The surface in question on NuoE, a subunit of bacterial NADH-quinone oxidoreductase, comprised a short beta strand, the charged residues around it and a neighbouring hydrophobic patch.

Target sequence: MGISQPTKAPEIIRERDEILSSQINEILELYRGERSELIPILQEVQQRLGYLPEAGLKRIARYIDLPESTVFGVATFYAQFKLVPTGRNMIRVCRGTGCYVRGASQILETLERELGIKAGETTSDLEYTLETVACFGSCALAPVVVVNDRVYGRMTTEKAQKILANKKEK

Starting minibinder, 76 residues: PSSIEELEEKLRELFKENGLDEEELEFNLEALRSVYYEVRTSSEYKGVSTFEFYADDYIFTFDFNNFEVTAEPEDQ

The two are predicted to dock like this:
């Protein structure tokens, strides 16, 4: 009995890798290891962890005896699956027709450049996730950007950059 | 009870107080209604509590939790 082993840290301050590994192994124990279980396993991991860690996908591939490329292919094909955690700040740019003609594509391009990511991705420091959303429904608001719980109407590239600068200082 | 009409009246008062363009007021009233509707009906915008927009060098903020409208100069 290994009482001398390090004590388990509180869940919110544990190393992310240790927590993820333990959770993935617990999830896999619920399954027989059949290839047909791939999607259910991915869904359970997504539900419990919020995303599909790369190491976890490799572990799943070994468990159900599928090539890693097949497992990754499935994980990247379905929009419901995320391969990185959601960033601390969610930025969503409207891609509706009204917003498009009023410069939403330029705003998206500016944000992609400033953050170093494409829509659908999260920055490596886990501070920002960038996405596009369906039309907000009014040309009077165009172009629309949503940051967390705030909607910004009549957005410009300058104002988008200003919002990013303010959040970096915090 | 607080309602969208209350926010519209507050927005009208803010435009008058700051000497802002009446043509822009009507544009922004349409915007206010659209945001209010989307916040209440859209699953993508569930949890949104505030809306900011820019008009005439001002930043207008609608707070749907407290039913407040404020205006601040953009360069402040």
């Amino acid at each position: 009995m290994g009482i001398s082993q390090p004590t388990k840290a509180p869940e919110i301050i544990r190393e992310r890798d240790e927590i993820l590994s333990s959770q993935i192994n617990e999830i896999l124990e619920l399954y027989r290891g059949e290839r047909s279980e791939l999607i259910p396993i991915l869904q359970e991991v997504q539900q419990r962890l919020g995303y599909l860690p790369e190491a976890g996908l490799k572990r799943i591939a070994r468990y159900i005896d599928l090539p890693e490329s097949t497992v990754f292919g499935v994980a990247t094909f379905y929009a419901q699956f995320k391969l990185v955690p959601t960033g601390r700040n969610m930025i969503r740019v409207c891609r509706g027709t009204g917003c498009y003609v009023r410069g939403a594509s330029q705003i998206l391009e500016t944000l992609e450049r400033e953050l170093g990511i494409k829509a659908g991705e999260t920055t490596s420091d886990l501070e920002y996730t960038l996405e596009t959303v369906a039309c907000f429904g009014s040309c009077a608001l165009a172009p629309v950007v949503v940051v967390n719980d705030r909607v910004y109407g009549r957005m410009t590239t300058e104002k988008a950059q200003k919002i990013l600068a303010n959040k970096k200082e915090k | 009870p607080s309602s969208i009409e209350e926010l519209e009246e507050k927005l009208r008062e803010l435009f008058k107080e700051n000497g802002l363009d009446e043509e822009e007021l009507e544009f922004n009233l349409e915007a206010l209604r659209s945001v209010y509707y989307e916040v209440r009906t859209s699953s993508e915008y569930k949890g949104v509590s505030t809306f900011e927009f820019y008009a005439d060098d001002y930043i207008f903020t609608f707070d749907f939790n407290n039913f407040e409208v404020t205006a601040e100069p953009e360069d402040q």

All structures and binding effects here were inferred by computation, not observed.

The first trial swapped V to I at position 48, in a binder loop, and T to H at position 50, in its first strand. The starting design had no reliable placement from which to read contacts. The variant was predicted to bind more strongly and became the best design so far. I48 lay against target D149 and V151, while H50 paired its backbone with theirs and leaned on R150. Either swap may have helped settle this strand pairing.

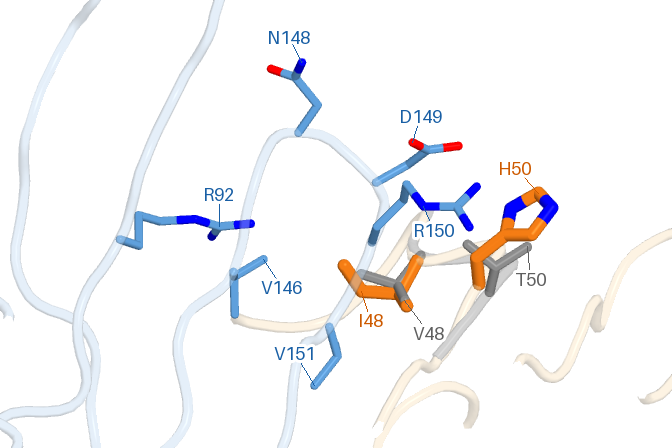
V to I at position 48 and T to H at position 50, old side chains gray and new orange, with target residues including D149, R150 and V151 in blue. The close-ups each come from a single predicted structure, whose polar contacts are dashed; only those that persist from model to model count as bonds in the text.

Next came V to A at position 35 and E to R at position 74. V35, in the second helix, had touched target F136 and L141, and loop residue E74 had a salt bridge to K159. Predicted affinity decreased. A35 only grazed F136 and R74 found no lasting partner, so either lost packing or reversed charge could be responsible.

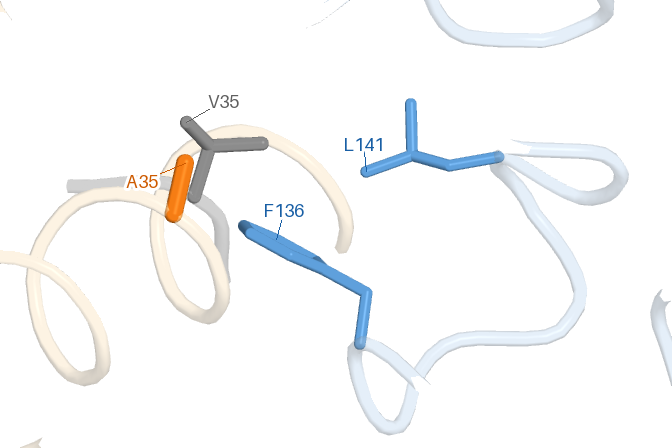
V to A at position 35, beside target F136 and L141.

Trial 3 swapped Y to S at position 45, I to A at 48, S to T at 49 and E to K at 74. Loop residue Y45 had touched target V133, F136 and V146 and hydrogen-bonded to the A134 backbone; I48 and S49 had held D149, and E74 K159. The prediction placed the variant far below the best design so far. It had no dependable placement, perhaps because the loop had lost so much hydrophobic bulk.

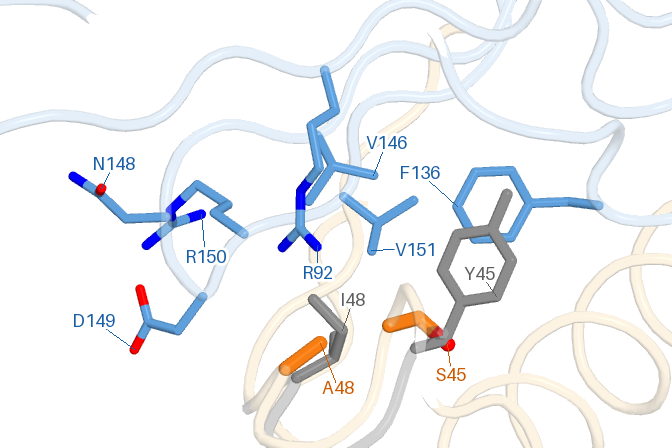
Y to S at position 45 and I to A at 48, near target F136, D149 and V151.

Trial 4 combined N to Q at position 28, I to H at 48, F to L at 51 and Y to N at 54. N28 had no regular partner, whereas I48 had met target D149 and V151, F51 met L141 and V151, and Y54 met K159. Against the best design so far, modelled binding was far inferior. The docking became uncertain; a polar histidine beside V151 was one suspect.

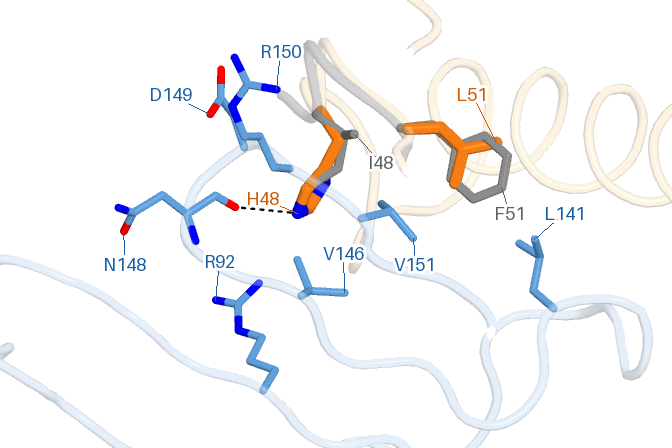
I to H at position 48 and F to L at 51, near target L141, D149 and V151.

Trial 5 swapped V to I at position 35, F to W at 51, E to Q at 52 and Q to E at 76. V35 and F51 had shared target L141, and Q76 was free. E52 had paired its backbone with target V151 and G153 and formed a salt bridge with R150. The result was weaker predicted binding. No clear complex emerged, possibly through crowding near L141 or loss of the bridge.

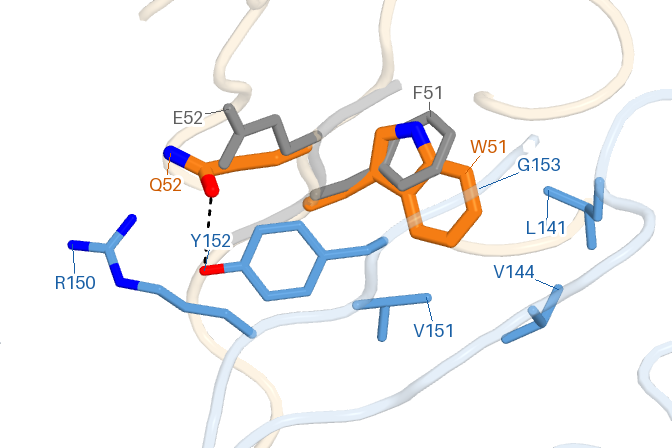
E to Q at position 52 and F to W at 51, near target L141, R150 and Y152.

Trial 6 took Y to D at position 45, F to Y at 51, F to E at 53 and E to F at 74. Their respective target contacts had included F136, L141, R154 and K159. The variant was predicted to be a much weaker binder. It could not be placed reliably, and trading interface rings for acids plausibly made burial costly.

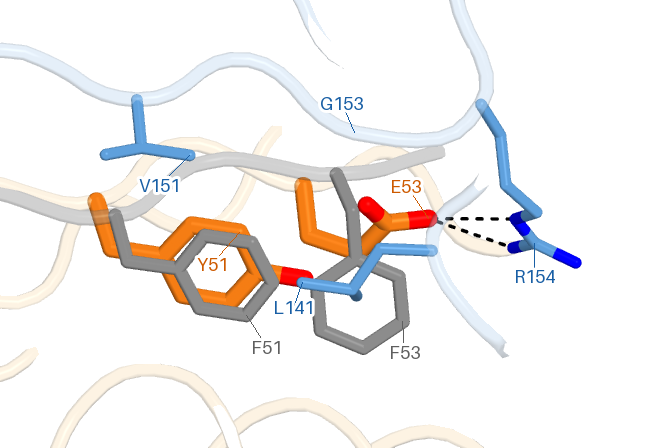
F to Y at position 51 and F to E at 53, near target L141, V151 and R154.

Trial 7 changed only H to L at position 50, where histidine had rested on target R150. Computed affinity fell. Leucine kept that contact and the backbone bonds, but binder S49 stopped packing against D149. Histidine's flat, polar ring may suit these charged surroundings better.

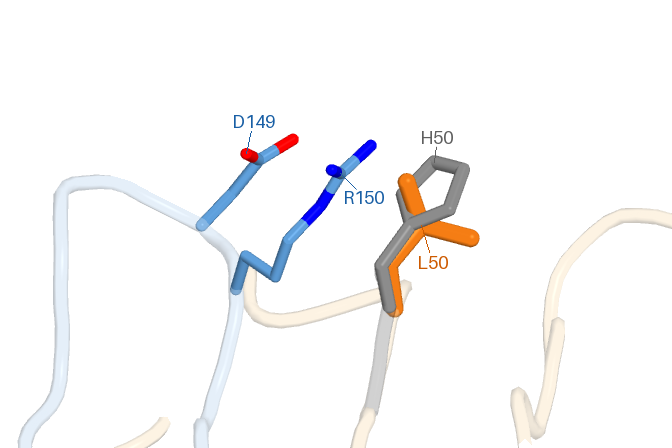
H to L at position 50, beside target D149 and R150.

Trial 8 swapped E to D at position 38, a helix residue lying against target F136. The calculation put it below the best design so far. D38 still reached F136, while binder F27 lost target R154. Aspartate's poorer fit to helices may have contributed.

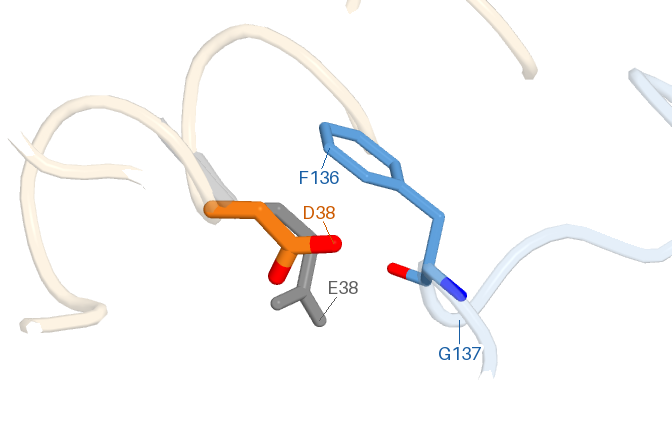
E to D at position 38, beside target F136 and G137.

Trial 9 swapped S to Q at position 34, Y to M at 45, I to M at 48 and H to D at 50. S34 had skimmed target F136 and S138, Y45 had covered F136, and I48 and H50 had engaged D149 and V151. Predicted binding proved far inferior. No trustworthy arrangement remained; flexible methionines might have loosened the loop, or D50 repelled target D149.

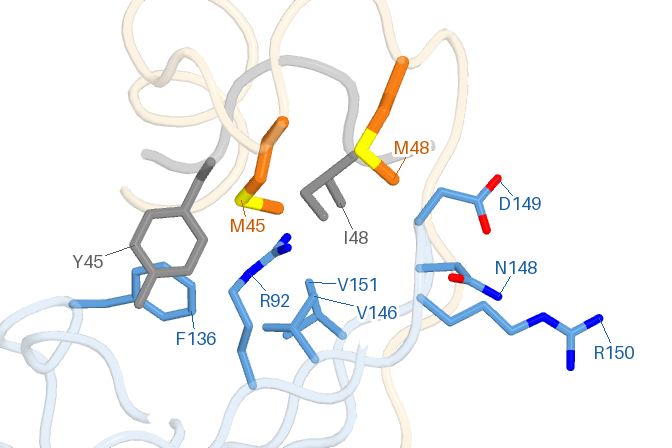
Y to M at position 45 and I to M at 48, near target F136, D149 and V151.

Trial 10 swapped Y to P at position 54, in the first strand, where tyrosine had leaned on target K159. This produced much tighter predicted binding and was carried forward. P54 sat against target R154; binder V35 gained V151 and F53 gained A140, though Y45 lost V146. Proline restricts the backbone, and that or removing the bulky ring probably let the binder seat better.

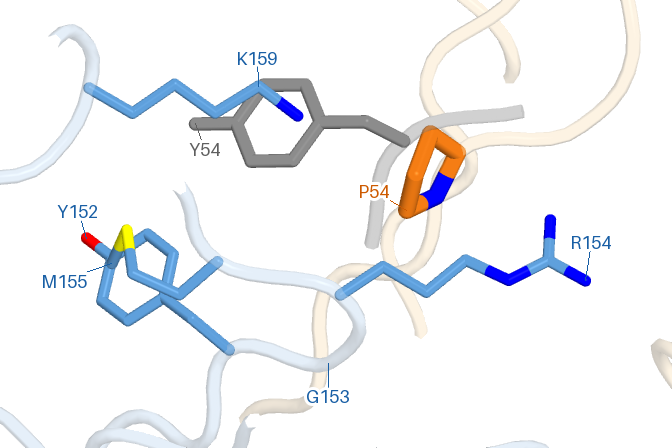
Y to P at position 54, near target G153, R154 and K159.

Trial 11 swapped E to Q at position 38, which had touched target F136, and E to A at 44, a loop residue whose backbone bonded to R92. The variant was predicted to be an equally effective binder and was not kept. Both contacts persisted, and binder D75 gained a salt bridge to target K162. Neither glutamate's charge seemed essential.

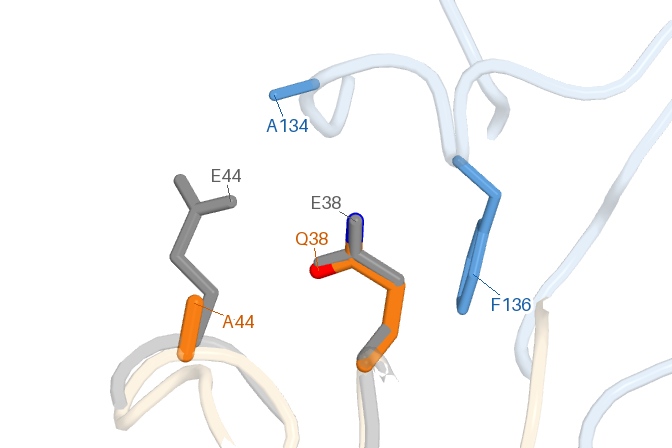
E to A at position 44 and E to Q at 38, near target A134 and F136.

Trial 12 combined Y to V at position 45, I to Y at 48, H to Q at 50 and I to D at 59. Y45 had touched target V133 and F136, I48 and H50 had held D149 and V151, and I59, in the second strand, had brushed K159. Predicted affinity dropped sharply. With no credible docking, I could only suspect that the reshaped loop no longer fitted.

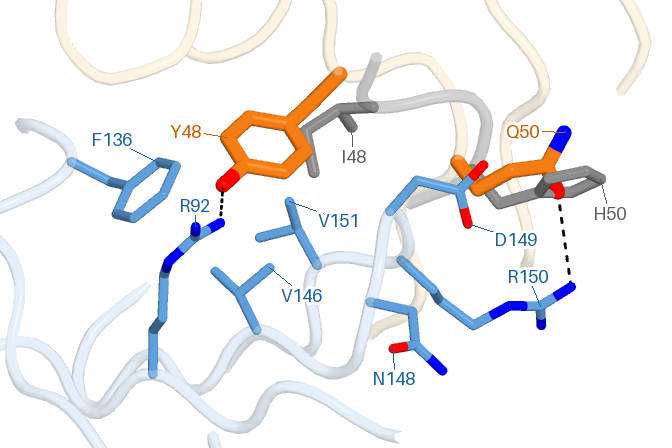
I to Y at position 48 and H to Q at 50, near target D149, R150 and V151.

Trial 13 swapped E to M at position 38, E to L at 44, F to L at 51 and D to E at 56. E38 had met target F136, E44 had met R92, and F51 both L141 and V151; D56 was unengaged. The prediction placed this above the best design so far, and all four swaps were kept. M38 and L44 preserved their contacts, L51 retained only V151, and E56 stayed free. Binder N28 gained a hydrogen bond to target R154, while V35 lost V151 and F53 lost A140. Methionine plausibly suited the F136 ring, but no swap was isolated.

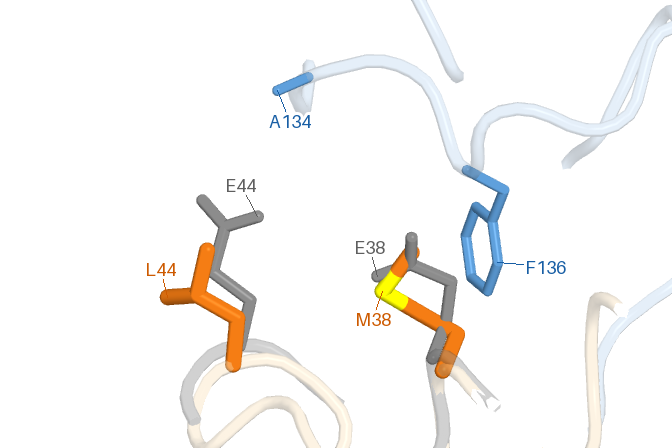
E to L at position 44 and E to M at 38, near target A134 and F136.

Trial 14 swapped E to R at position 13, in the first helix, away from the target. Modelled binding was essentially indistinguishable, and the swap was dropped. Arginine made no lasting contact either, which probably explained the indifference.

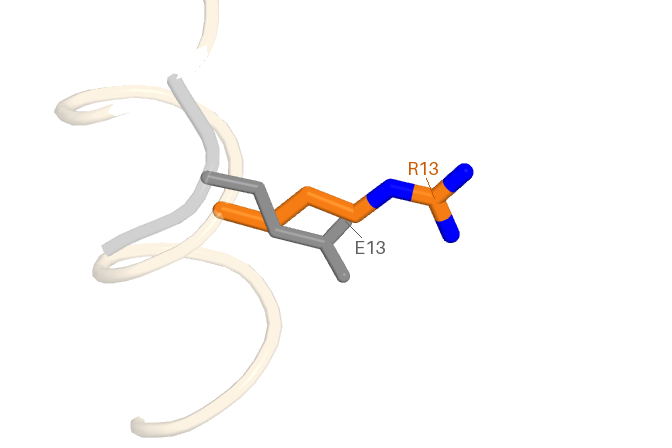
E to R at position 13, with no target residue near enough to draw.

Trial 15 swapped F to Q at position 27, A to I at 31, M to S at 38 and E to R at 52. The helix residues had touched target A140, L141 and F136 respectively, and E52 had bridged R150 and K159. This produced weaker predicted binding. Q27 kept A140 and I31 touched both A140 and L141, but S38 scarcely reached F136. R52 retained the backbone pairing without the salt bridges. Charge repulsion and thinner cover of F136 likely outweighed the contacts gained.

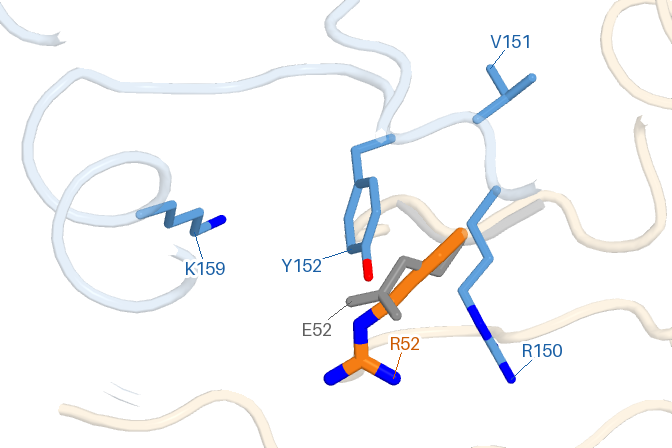
E to R at position 52, near target R150, Y152 and K159.

Trial 16 swapped E to D at position 24, a second-helix residue with no persistent target contact. The variant was predicted to bind about equally well and was not retained. D24 also stayed unengaged, and a new hydrogen bond from binder S49 to the target D149 backbone apparently mattered little.

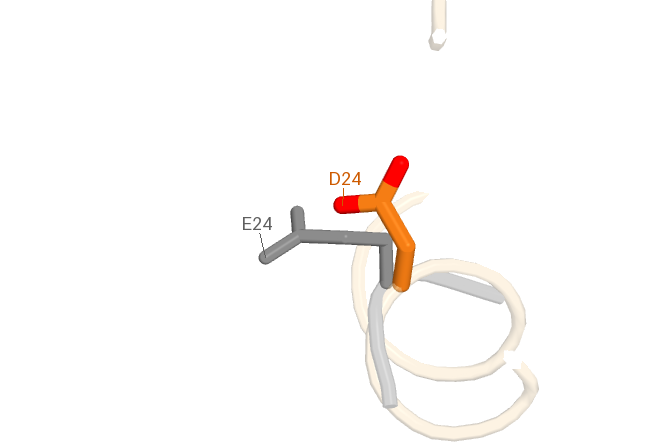
E to D at position 24, with no target residue close enough to show.

Trial 17 swapped M to R at position 38, Y to F at 45, S to G at 49 and E to P at 52. M38 had touched target F136, Y45 had bonded to A134, S49 to D149, and E52 to V151 and G153. Predicted affinity fell steeply. No reliable complex formed. Proline lacks the amide hydrogen used in strand pairing, and the hydroxyls at 45 and 49 were gone, so several hydrogen bonds were probably lost together.

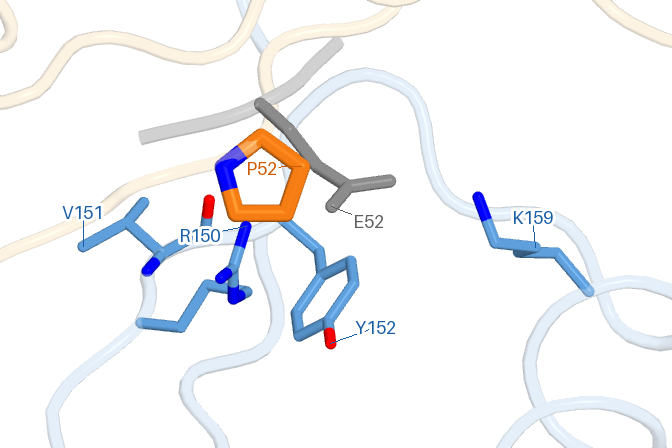
E to P at position 52, laid onto the earlier design's pose, near target R150, V151, Y152 and K159.

The overall best came from trial 13 and was predicted to bind far better than the start. It carried I48 and H50 from trial 1, P54 from trial 10, and its own M38, L44, L51 and E56.

Final sequence: PSSIEELEEKLRELFKENGLDEEELEFNLEALRSVYYMVRTSSLYKGISHLEFPAEDYIFTFDFNNFEVTAEPEDQ

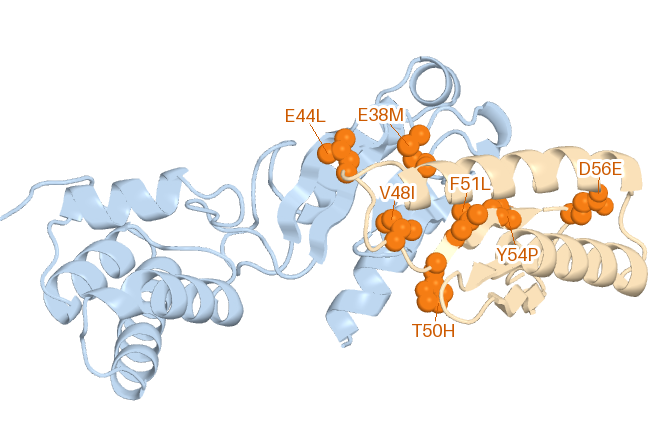
The final complex, target pale blue and binder pale orange, with side chains that differ from the start as orange spheres.

The predictions favored a binder whose residues 49 to 52 paired backbones with target D149, V151 and G153. Around that pairing they preferred isoleucine at 48, a hydrogen-bonding serine at 49, histidine over leucine at 50, leucine or phenylalanine at 51, an acid at 52 facing target R150 and K159, and proline at 54 against R154. They also favored hydrophobic cover of target F136, A140 and L141 by binder F27, A31, V35, M38 and Y45, while surface positions 13 and 24 tolerated the swaps tried. They disfavored small side chains at 35 and 38, loss of the acid at 52 or 74, and every replacement tried for Y45 or I48, although most of those warnings rested on combined swaps.